Mutating a nanobody against a Deinococcus single-stranded DNA-binding protein

The surface that the nanobody covered on its target, a single-stranded DNA-binding protein from Deinococcus, combined a helical stretch with neighboring strands and loops. It offered aromatic rings to pack against, mixed with acidic and other polar side chains. All structures and binding effects described here were computed, and however plausible, none was measured.

The target sequence, possibly a single domain of the protein: MTQKPQQQPQTQFYLVGKVPVEWTEESDGSVTVRAFNPLLGGFVTDARYYGAVQFEDMGRVQRIDRAAFEQAVRELQAAYSVPA

The starting nanobody, numbered sequentially rather than by an antibody scheme: QVQLQESGGGLVQPGGSLRLSCAASGSISSYTPVGWYRQPPGKQREWVATIMRNGQIIYADSVKGRFAISRDNAKNTVYLQMNDLKPEDTAVYYCNARRRLRTSWGQGTQVTVSS

Computed backbone of the complex, before any changes:
């Protein structure tokens, strides 16, 4: 044991509406779904997004690459950080 | 792609129980997540329960404590035990299973809880 094993986790990125969502399947088969919440300034696990990604993957759910995901997070956070 | 077929739906009184089965046409052991969804009359399809390949289970708040999901990889079958059924549980119930980027859906089974 000298290096991390070859990573098997497969992370996919989505927009569910305007919400950036990270979907990660770990090598043991667990699935973590994290949605960016700009009011909290971070990602939260939200069970609603299990269904959204699986059920709506053909409709209001758009798969995106990491760069687009990171951009969407930055844009949402900037929009919510504007002082009232 | 695995084909999924739900069964076990029917008419039941409030407070009653039903066990739904989701039979897969082949091995389901590599699929994660695997779950149940429902569509009540006139409403959007909603998530009910999820079981992952490693055995982790997550429920929607509305069914927690009343429903139990399980999977039997040897029988390529996923189950939903539904207890203490209520009229708002009336819906078409669908199972699904995801492998990588592809999701397979069953055709649905009707559950009706009539007072």

The binder's framework residues Tyr37, Arg45, Trp47 and Trp105 lay against the target's helical region. Its binding loops, CDR1, CDR2 and CDR3, mostly met the strands and loops. This was the first working design, and each variant was compared with the working design of its time.

The first variant, T32S in CDR1 with R100G in CDR3, was predicted to destabilize the complex. Binder Thr32 had rested against target Glu25 and Gly29 and hydrogen-bonded to the Gly29 backbone, while binder Arg100 only grazed Glu25. The variant could not be placed reliably on the target, so its contacts were unknown, and it was dropped.

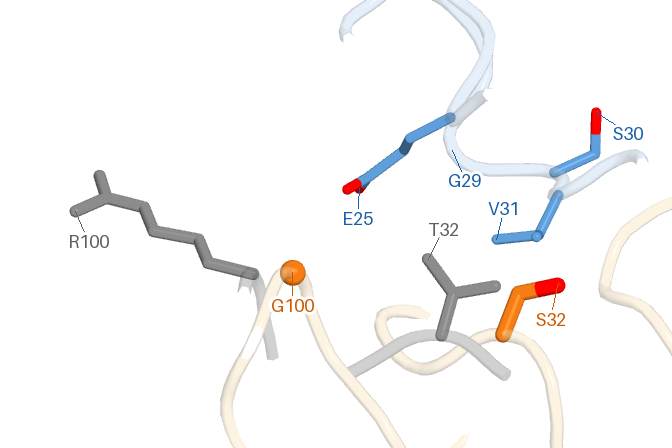
T32S and R100G near target Glu25, Gly29, Ser30 and Val31, with old side chains in gray, new ones in orange and target residues in blue. In every panel, a dashed line is a polar contact in that particular model; the text goes by what most predictions agree on, which may be fewer bonds.

Pairing I58V in CDR2 with R98Y in CDR3 was also predicted to destabilize the complex. Binder Ile58 had packed against target Tyr50, and binder Arg98 had lain on target Trp23 while hydrogen-bonding to Tyr14. No dependable pose emerged, neither mutation could be singled out, and the working design stayed as it was.

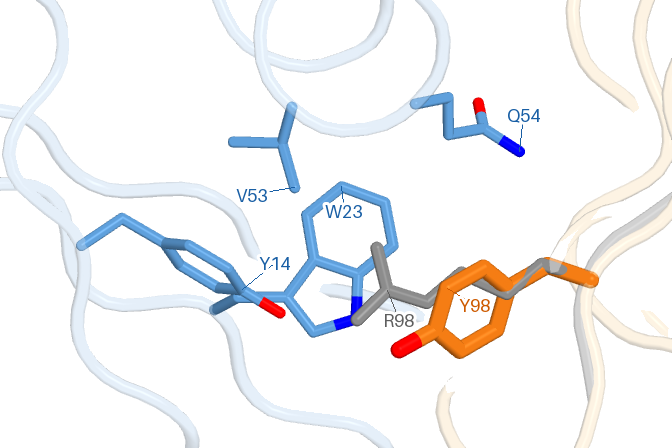
R98Y, with the variant overlaid on the earlier pose, beside target Tyr14, Trp23, Val53 and Gln54.

R100G with T103R, both in CDR3, was predicted to stabilize the complex. Binder Thr103 had only brushed target Gln54. The longer, positively charged arginine formed a salt bridge with target Glu56 and hydrogen-bonded to the backbone of Val53 and Gln54, while binder position 100 remained a marginal contact. The new arginine seemed the likelier source of the gain, though it was not introduced alone. Both mutations entered the working design.

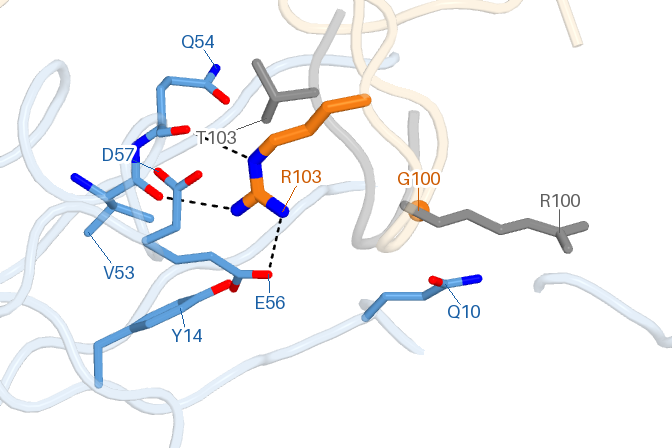
T103R and R100G with target Gln10, Tyr14, Val53, Gln54, Glu56 and Asp57.

Next came N96K with R98K, a CDR3 pair predicted to destabilize the complex. Binder Asn96 had made glancing contact with target Gln54, and binder Arg98 had engaged target Tyr14 and Trp23. Without a trustworthy pose, what either lysine did remained unclear, and neither was kept.

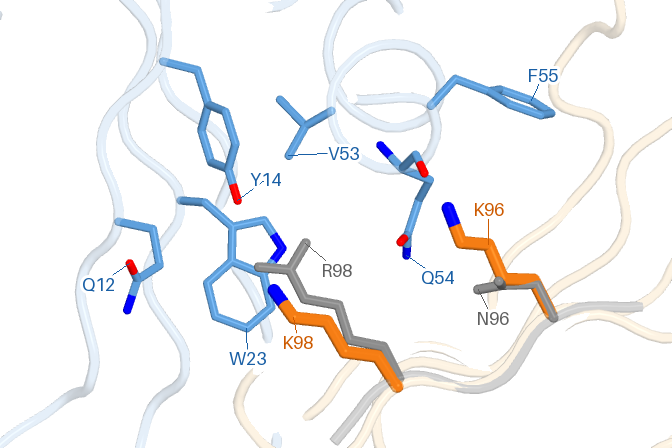
R98K and N96K, overlaid on the earlier pose, near target Tyr14, Trp23, Gln54 and Phe55.

Combining S30R in CDR1 with R98K was predicted to destabilize the complex. Binder position 30 had no lasting target contact before or after. Binder Lys98 stayed on target Trp23 but lacked arginine's hydrogen bond to Tyr14. Elsewhere, binder Asn96 gained a hydrogen bond to target Gln54, and binder Arg53 lost its bond to the backbone of target Ser27. The losses may have outweighed the gain, but either mutation could have been responsible. The variant was set aside.

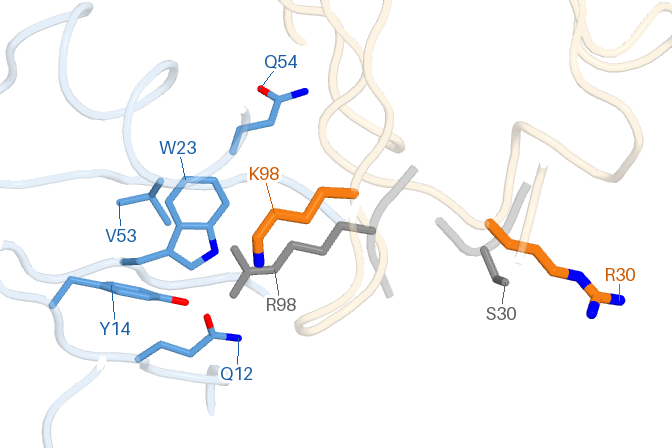
R98K and S30R with target Gln12, Tyr14, Trp23, Val53 and Gln54.

N96K alone was predicted to destabilize the complex severely and was rejected. Binder Asn96 had scarcely touched target Gln54, so losing that contact seemed too small an explanation. A long, charged side chain may have been hard to accommodate there, although no reliable pose was available to show it.

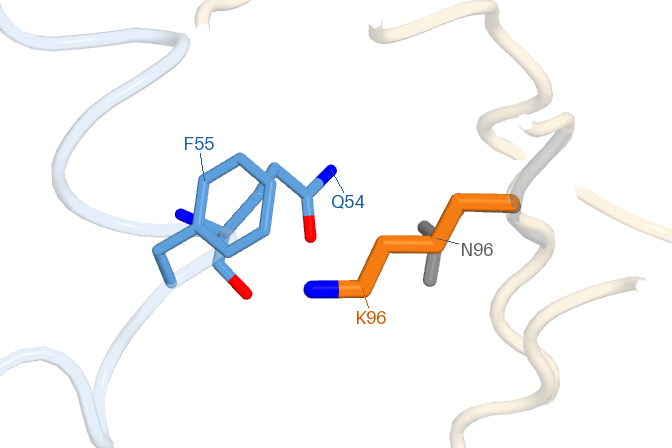
N96K, overlaid on the earlier pose, beside target Gln54 and Phe55.

T32S by itself was predicted to destabilize the complex strongly, and it too was discarded. Serine keeps threonine's hydroxyl but lacks its methyl group, which in this working design may have helped seat CDR1 against target Glu25 and Gly29. The variant's pose was too uncertain to confirm that.

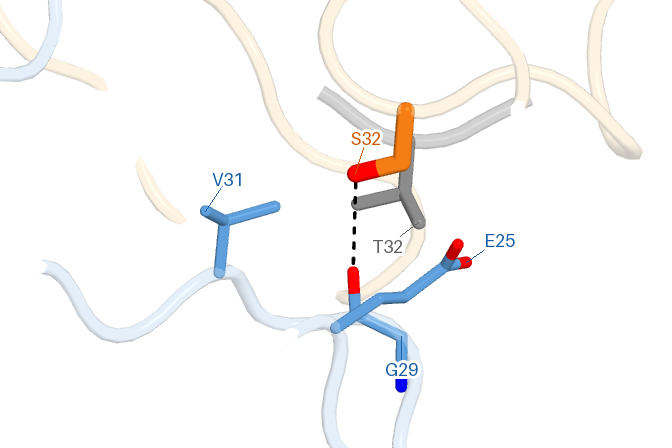
T32S with target Glu25, Gly29 and Val31.

At the neighboring position, P33T was predicted to stabilize the complex and was carried forward. Binder Pro33 had packed against target Trp23 and Tyr50, whereas threonine met Trp23 and Val31. Binder Thr32 left target Gly29 and hydrogen-bonded to Glu25. Binder Arg53 lost its salt bridge to that glutamate, but both it and binder Asn54 gained backbone-to-backbone hydrogen bonds with target Gly29. Removing the rigid proline may have let CDR1 and CDR2 settle more comfortably.

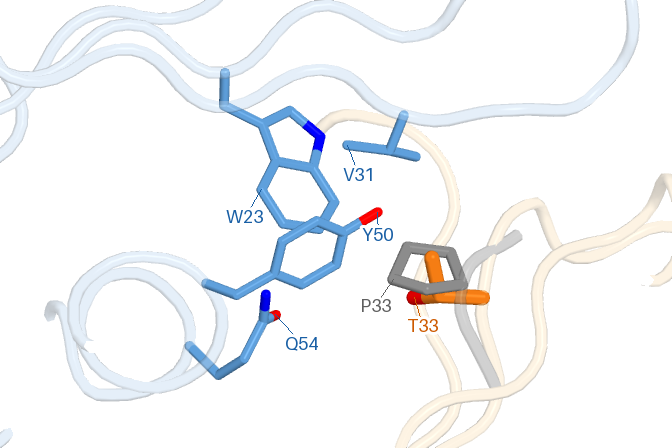
P33T with target Trp23, Val31, Tyr50 and Gln54.

L101V in CDR3 was predicted to leave the stability of the complex about the same. Valine packed against target Gln12 and Arg63 just as leucine had, suggesting that this contact did not need the longer side chain. The working design retained leucine.

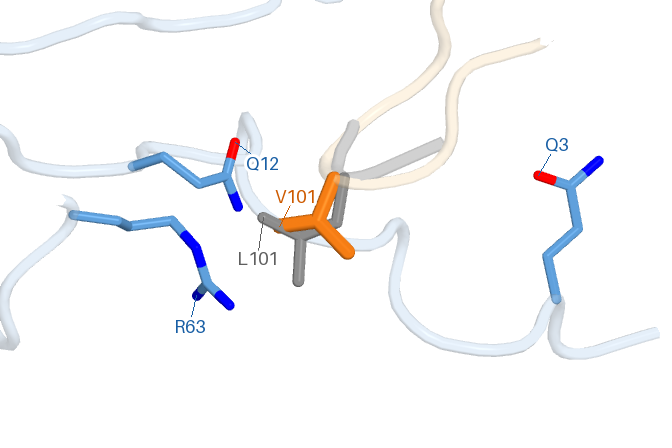
L101V with target Gln3, Gln12 and Arg63.

Together, N96I and R98P were predicted to destabilize the complex greatly. The binder adopted a different pose, with both new residues against target Phe55, and the contacts of binder Arg98 with target Tyr14, Gln54 and Trp23 disappeared. Proline cannot donate hydrogen bonds and restricts the backbone, which may have reshaped CDR3, but the isoleucine could also have contributed. Neither was adopted.

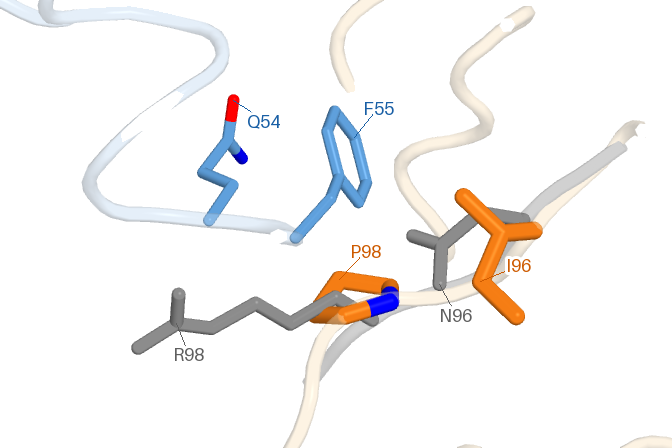
R98P and N96I, with the old binder overlaid on the new pose, near target Gln54 and Phe55.

With R98K alone, the predicted stability of the complex hardly changed. Lysine kept the packing on target Trp23 and traded hydrogen bonds to Tyr14 and Gln54 for a hydrogen bond to Gln12, packing on Gln54 and a salt bridge with Glu25. Binder Thr33 and Asn96 gained hydrogen bonds to target Gln54, while binder Tyr37 and Thr50 lost some packing. These exchanges apparently balanced, and arginine stayed.

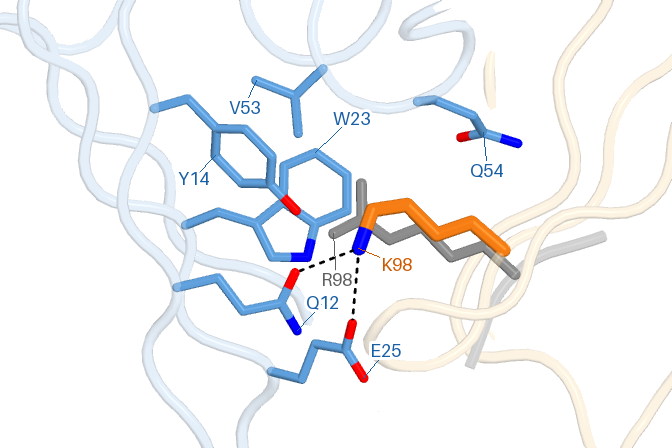
R98K with target Gln12, Tyr14, Trp23, Glu25 and Gln54.

The charge reversal R103E was predicted to destabilize the complex and was not retained. Binder Arg103 had formed a salt bridge with target Glu56 and hydrogen bonds to Tyr14 and the Val53 backbone. Glutamate lost these and merely skimmed target Gln54. A negative side chain was probably ill suited to this acidic patch, which supported the earlier reading of T103R.

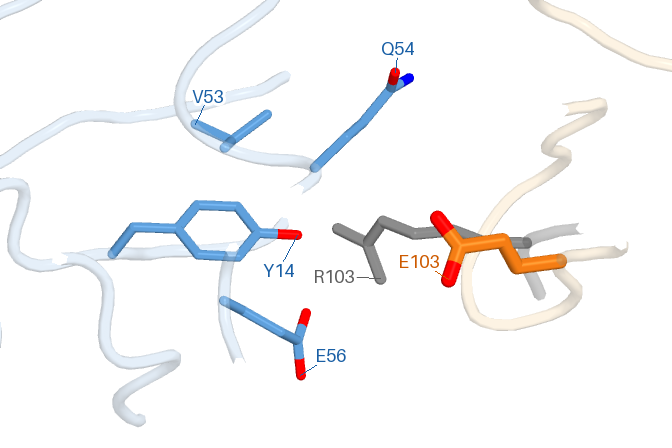
R103E with target Tyr14, Val53, Gln54 and Glu56.

G35S in CDR1 with I58V was predicted to stabilize the complex, and both joined the working design. Binder position 35 made no persistent target contact either way, and binder Val58 lay on target Tyr50 as isoleucine had, so the local contacts did not explain the gain. Farther off, binder Tyr37 gained a hydrogen bond to the backbone of target Gly51, and binder Gln44 and Arg45 reached target Arg60 and Met58, respectively, although binder Arg103 lost hydrogen bonds. The framework may have seated better, through either mutation or both.

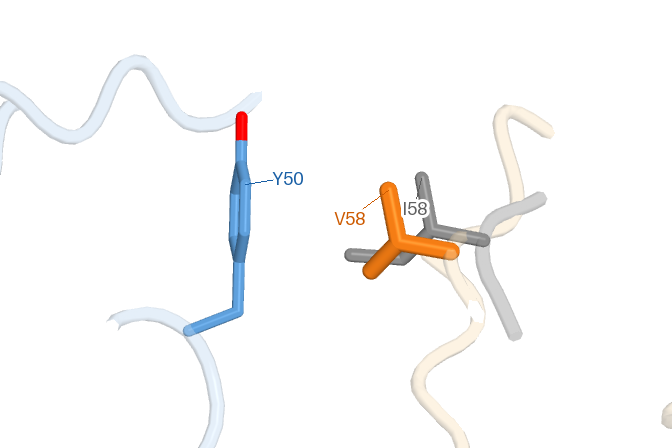
I58V beside target Tyr50.

V58M was predicted to destabilize the complex sharply, so valine remained. Methionine reached target Ala47 as well as Tyr50, but binder Tyr37 lost its hold on target Gly51, and binder Gln44 left target Arg60. The longer side chain may have won its local contact at the cost of the framework's fit.

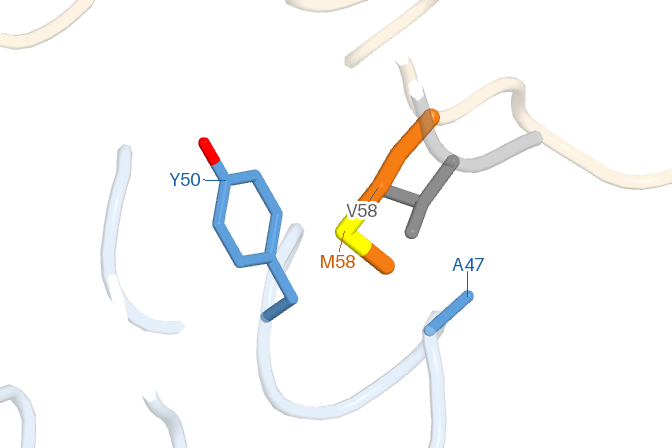
V58M with target Ala47 and Tyr50.

R102S in CDR3 was predicted neither to stabilize nor to destabilize the complex appreciably. Neither side chain engaged the target steadily, and new packing of binder Thr32 on target Val31 brought no evident benefit. The mutation was not kept.

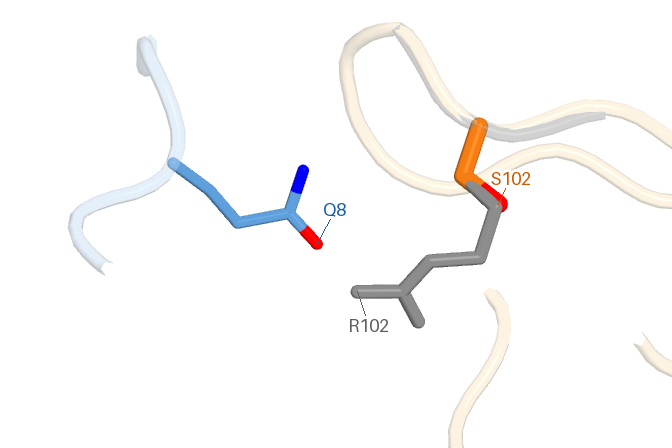
R102S with target Gln8.

T32S, tried on this later working design, left the predicted stability of the complex essentially unchanged. Serine reproduced threonine's hydrogen bond and packing with target Glu25. The methyl group perhaps mattered less now that this residue no longer sat against target Gly29, which would explain the contrast with the earlier large loss. Threonine stayed in place.

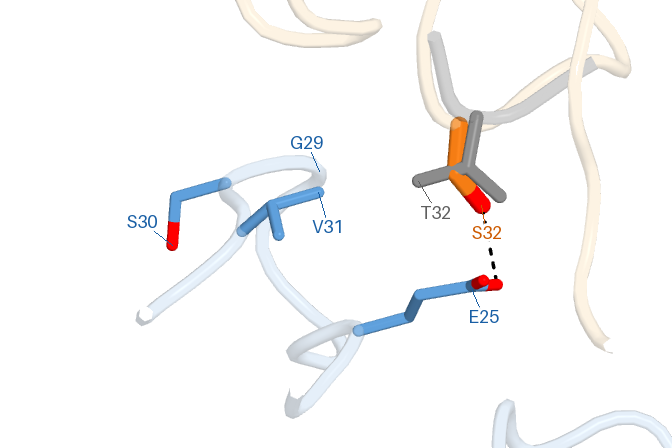
T32S with target Glu25, Gly29, Ser30 and Val31.

R102G was likewise predicted to have little effect on the complex and was left out. Glycine, like arginine and serine, made no sustained target contact, suggesting that the side chain here contributed little.

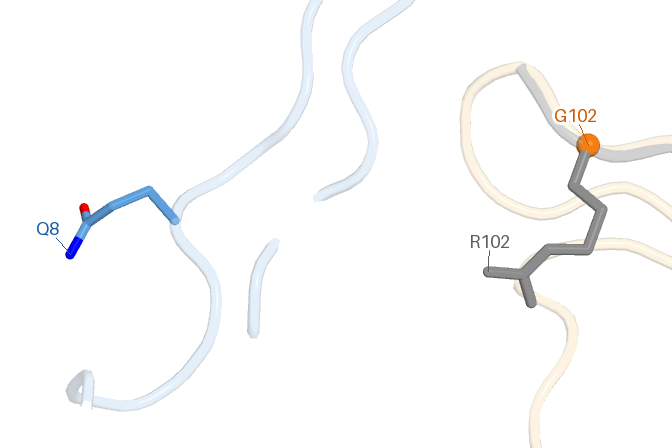
R102G with target Gln8.

R98K, now in the presence of Ser35 and Val58, was predicted to stabilize the complex and was adopted. Binder Arg98 had hydrogen-bonded to target Tyr14 and Gln54, packed against Trp23 and Gln54, and formed a salt bridge with Glu25. Lysine gave up the salt bridge and the Gln54 hydrogen bond, kept the rest, and added a hydrogen bond to target Gln12 and packing on Val53. Binder Asn96 took up hydrogen bonding to target Gln54. Unlike the lysines in earlier poses, this one retained the bond to target Tyr14, which may have tipped the balance.

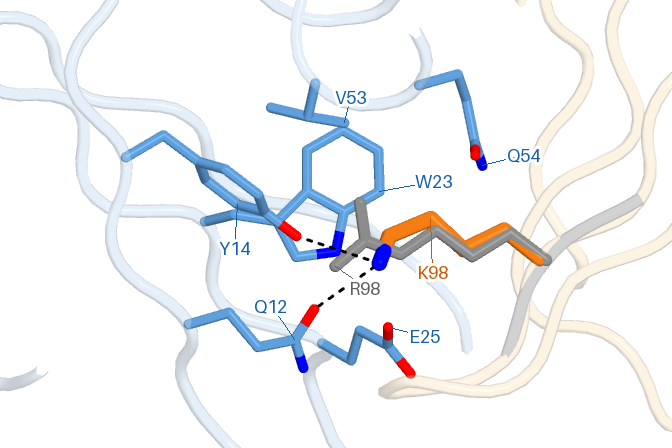
R98K with target Gln12, Tyr14, Trp23, Glu25, Val53 and Gln54.

This last variant was the best overall, carrying P33T, G35S, I58V, R98K, R100G and T103R. It was predicted to form a far more stable complex than the starting nanobody, with a confidently modelled interface.

The final sequence: QVQLQESGGGLVQPGGSLRLSCAASGSISSYTTVSWYRQPPGKQREWVATIMRNGQIVYADSVKGRFAISRDNAKNTVYLQMNDLKPEDTAVYYCNAKRGLRRSWGQGTQVTVSS

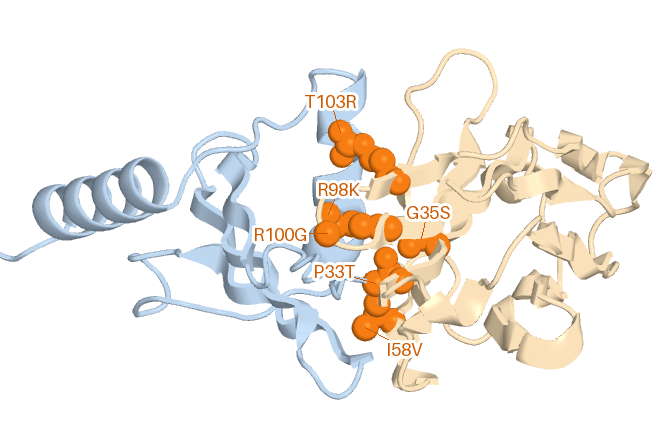
The whole final complex, with the target in pale blue, the binder in pale orange and side chains that differ from the start as orange spheres.

The predictions favored a binder whose framework Tyr37, Arg45, Trp47 and Trp105 covered the target's helical region, with an arginine at binder position 103 facing acidic target Glu56 and Asp57. Along the strands, they favored binder Thr33 on target Trp23, a small hydroxyl side chain at binder position 32 for target Glu25, and a CDR2 backbone paired with target Gly29. Binder position 98 suited a long, positive hydrogen-bond donor lying on target Trp23 and reaching Tyr14, with lysine preferred only in the final setting. Binder position 58 suited a compact branched side chain on target Tyr50, and binder position 96 suited asparagine beside target Gln54.

The binder tolerated valine at 101 and small residues at 102. The predictions disfavored lysine at 96, methionine at 58, glutamate at 103, and isoleucine at 96 paired with proline at 98. They also favored judging each mutation in its current surroundings, since both T32S and R98K fared differently as the rest of the binder changed.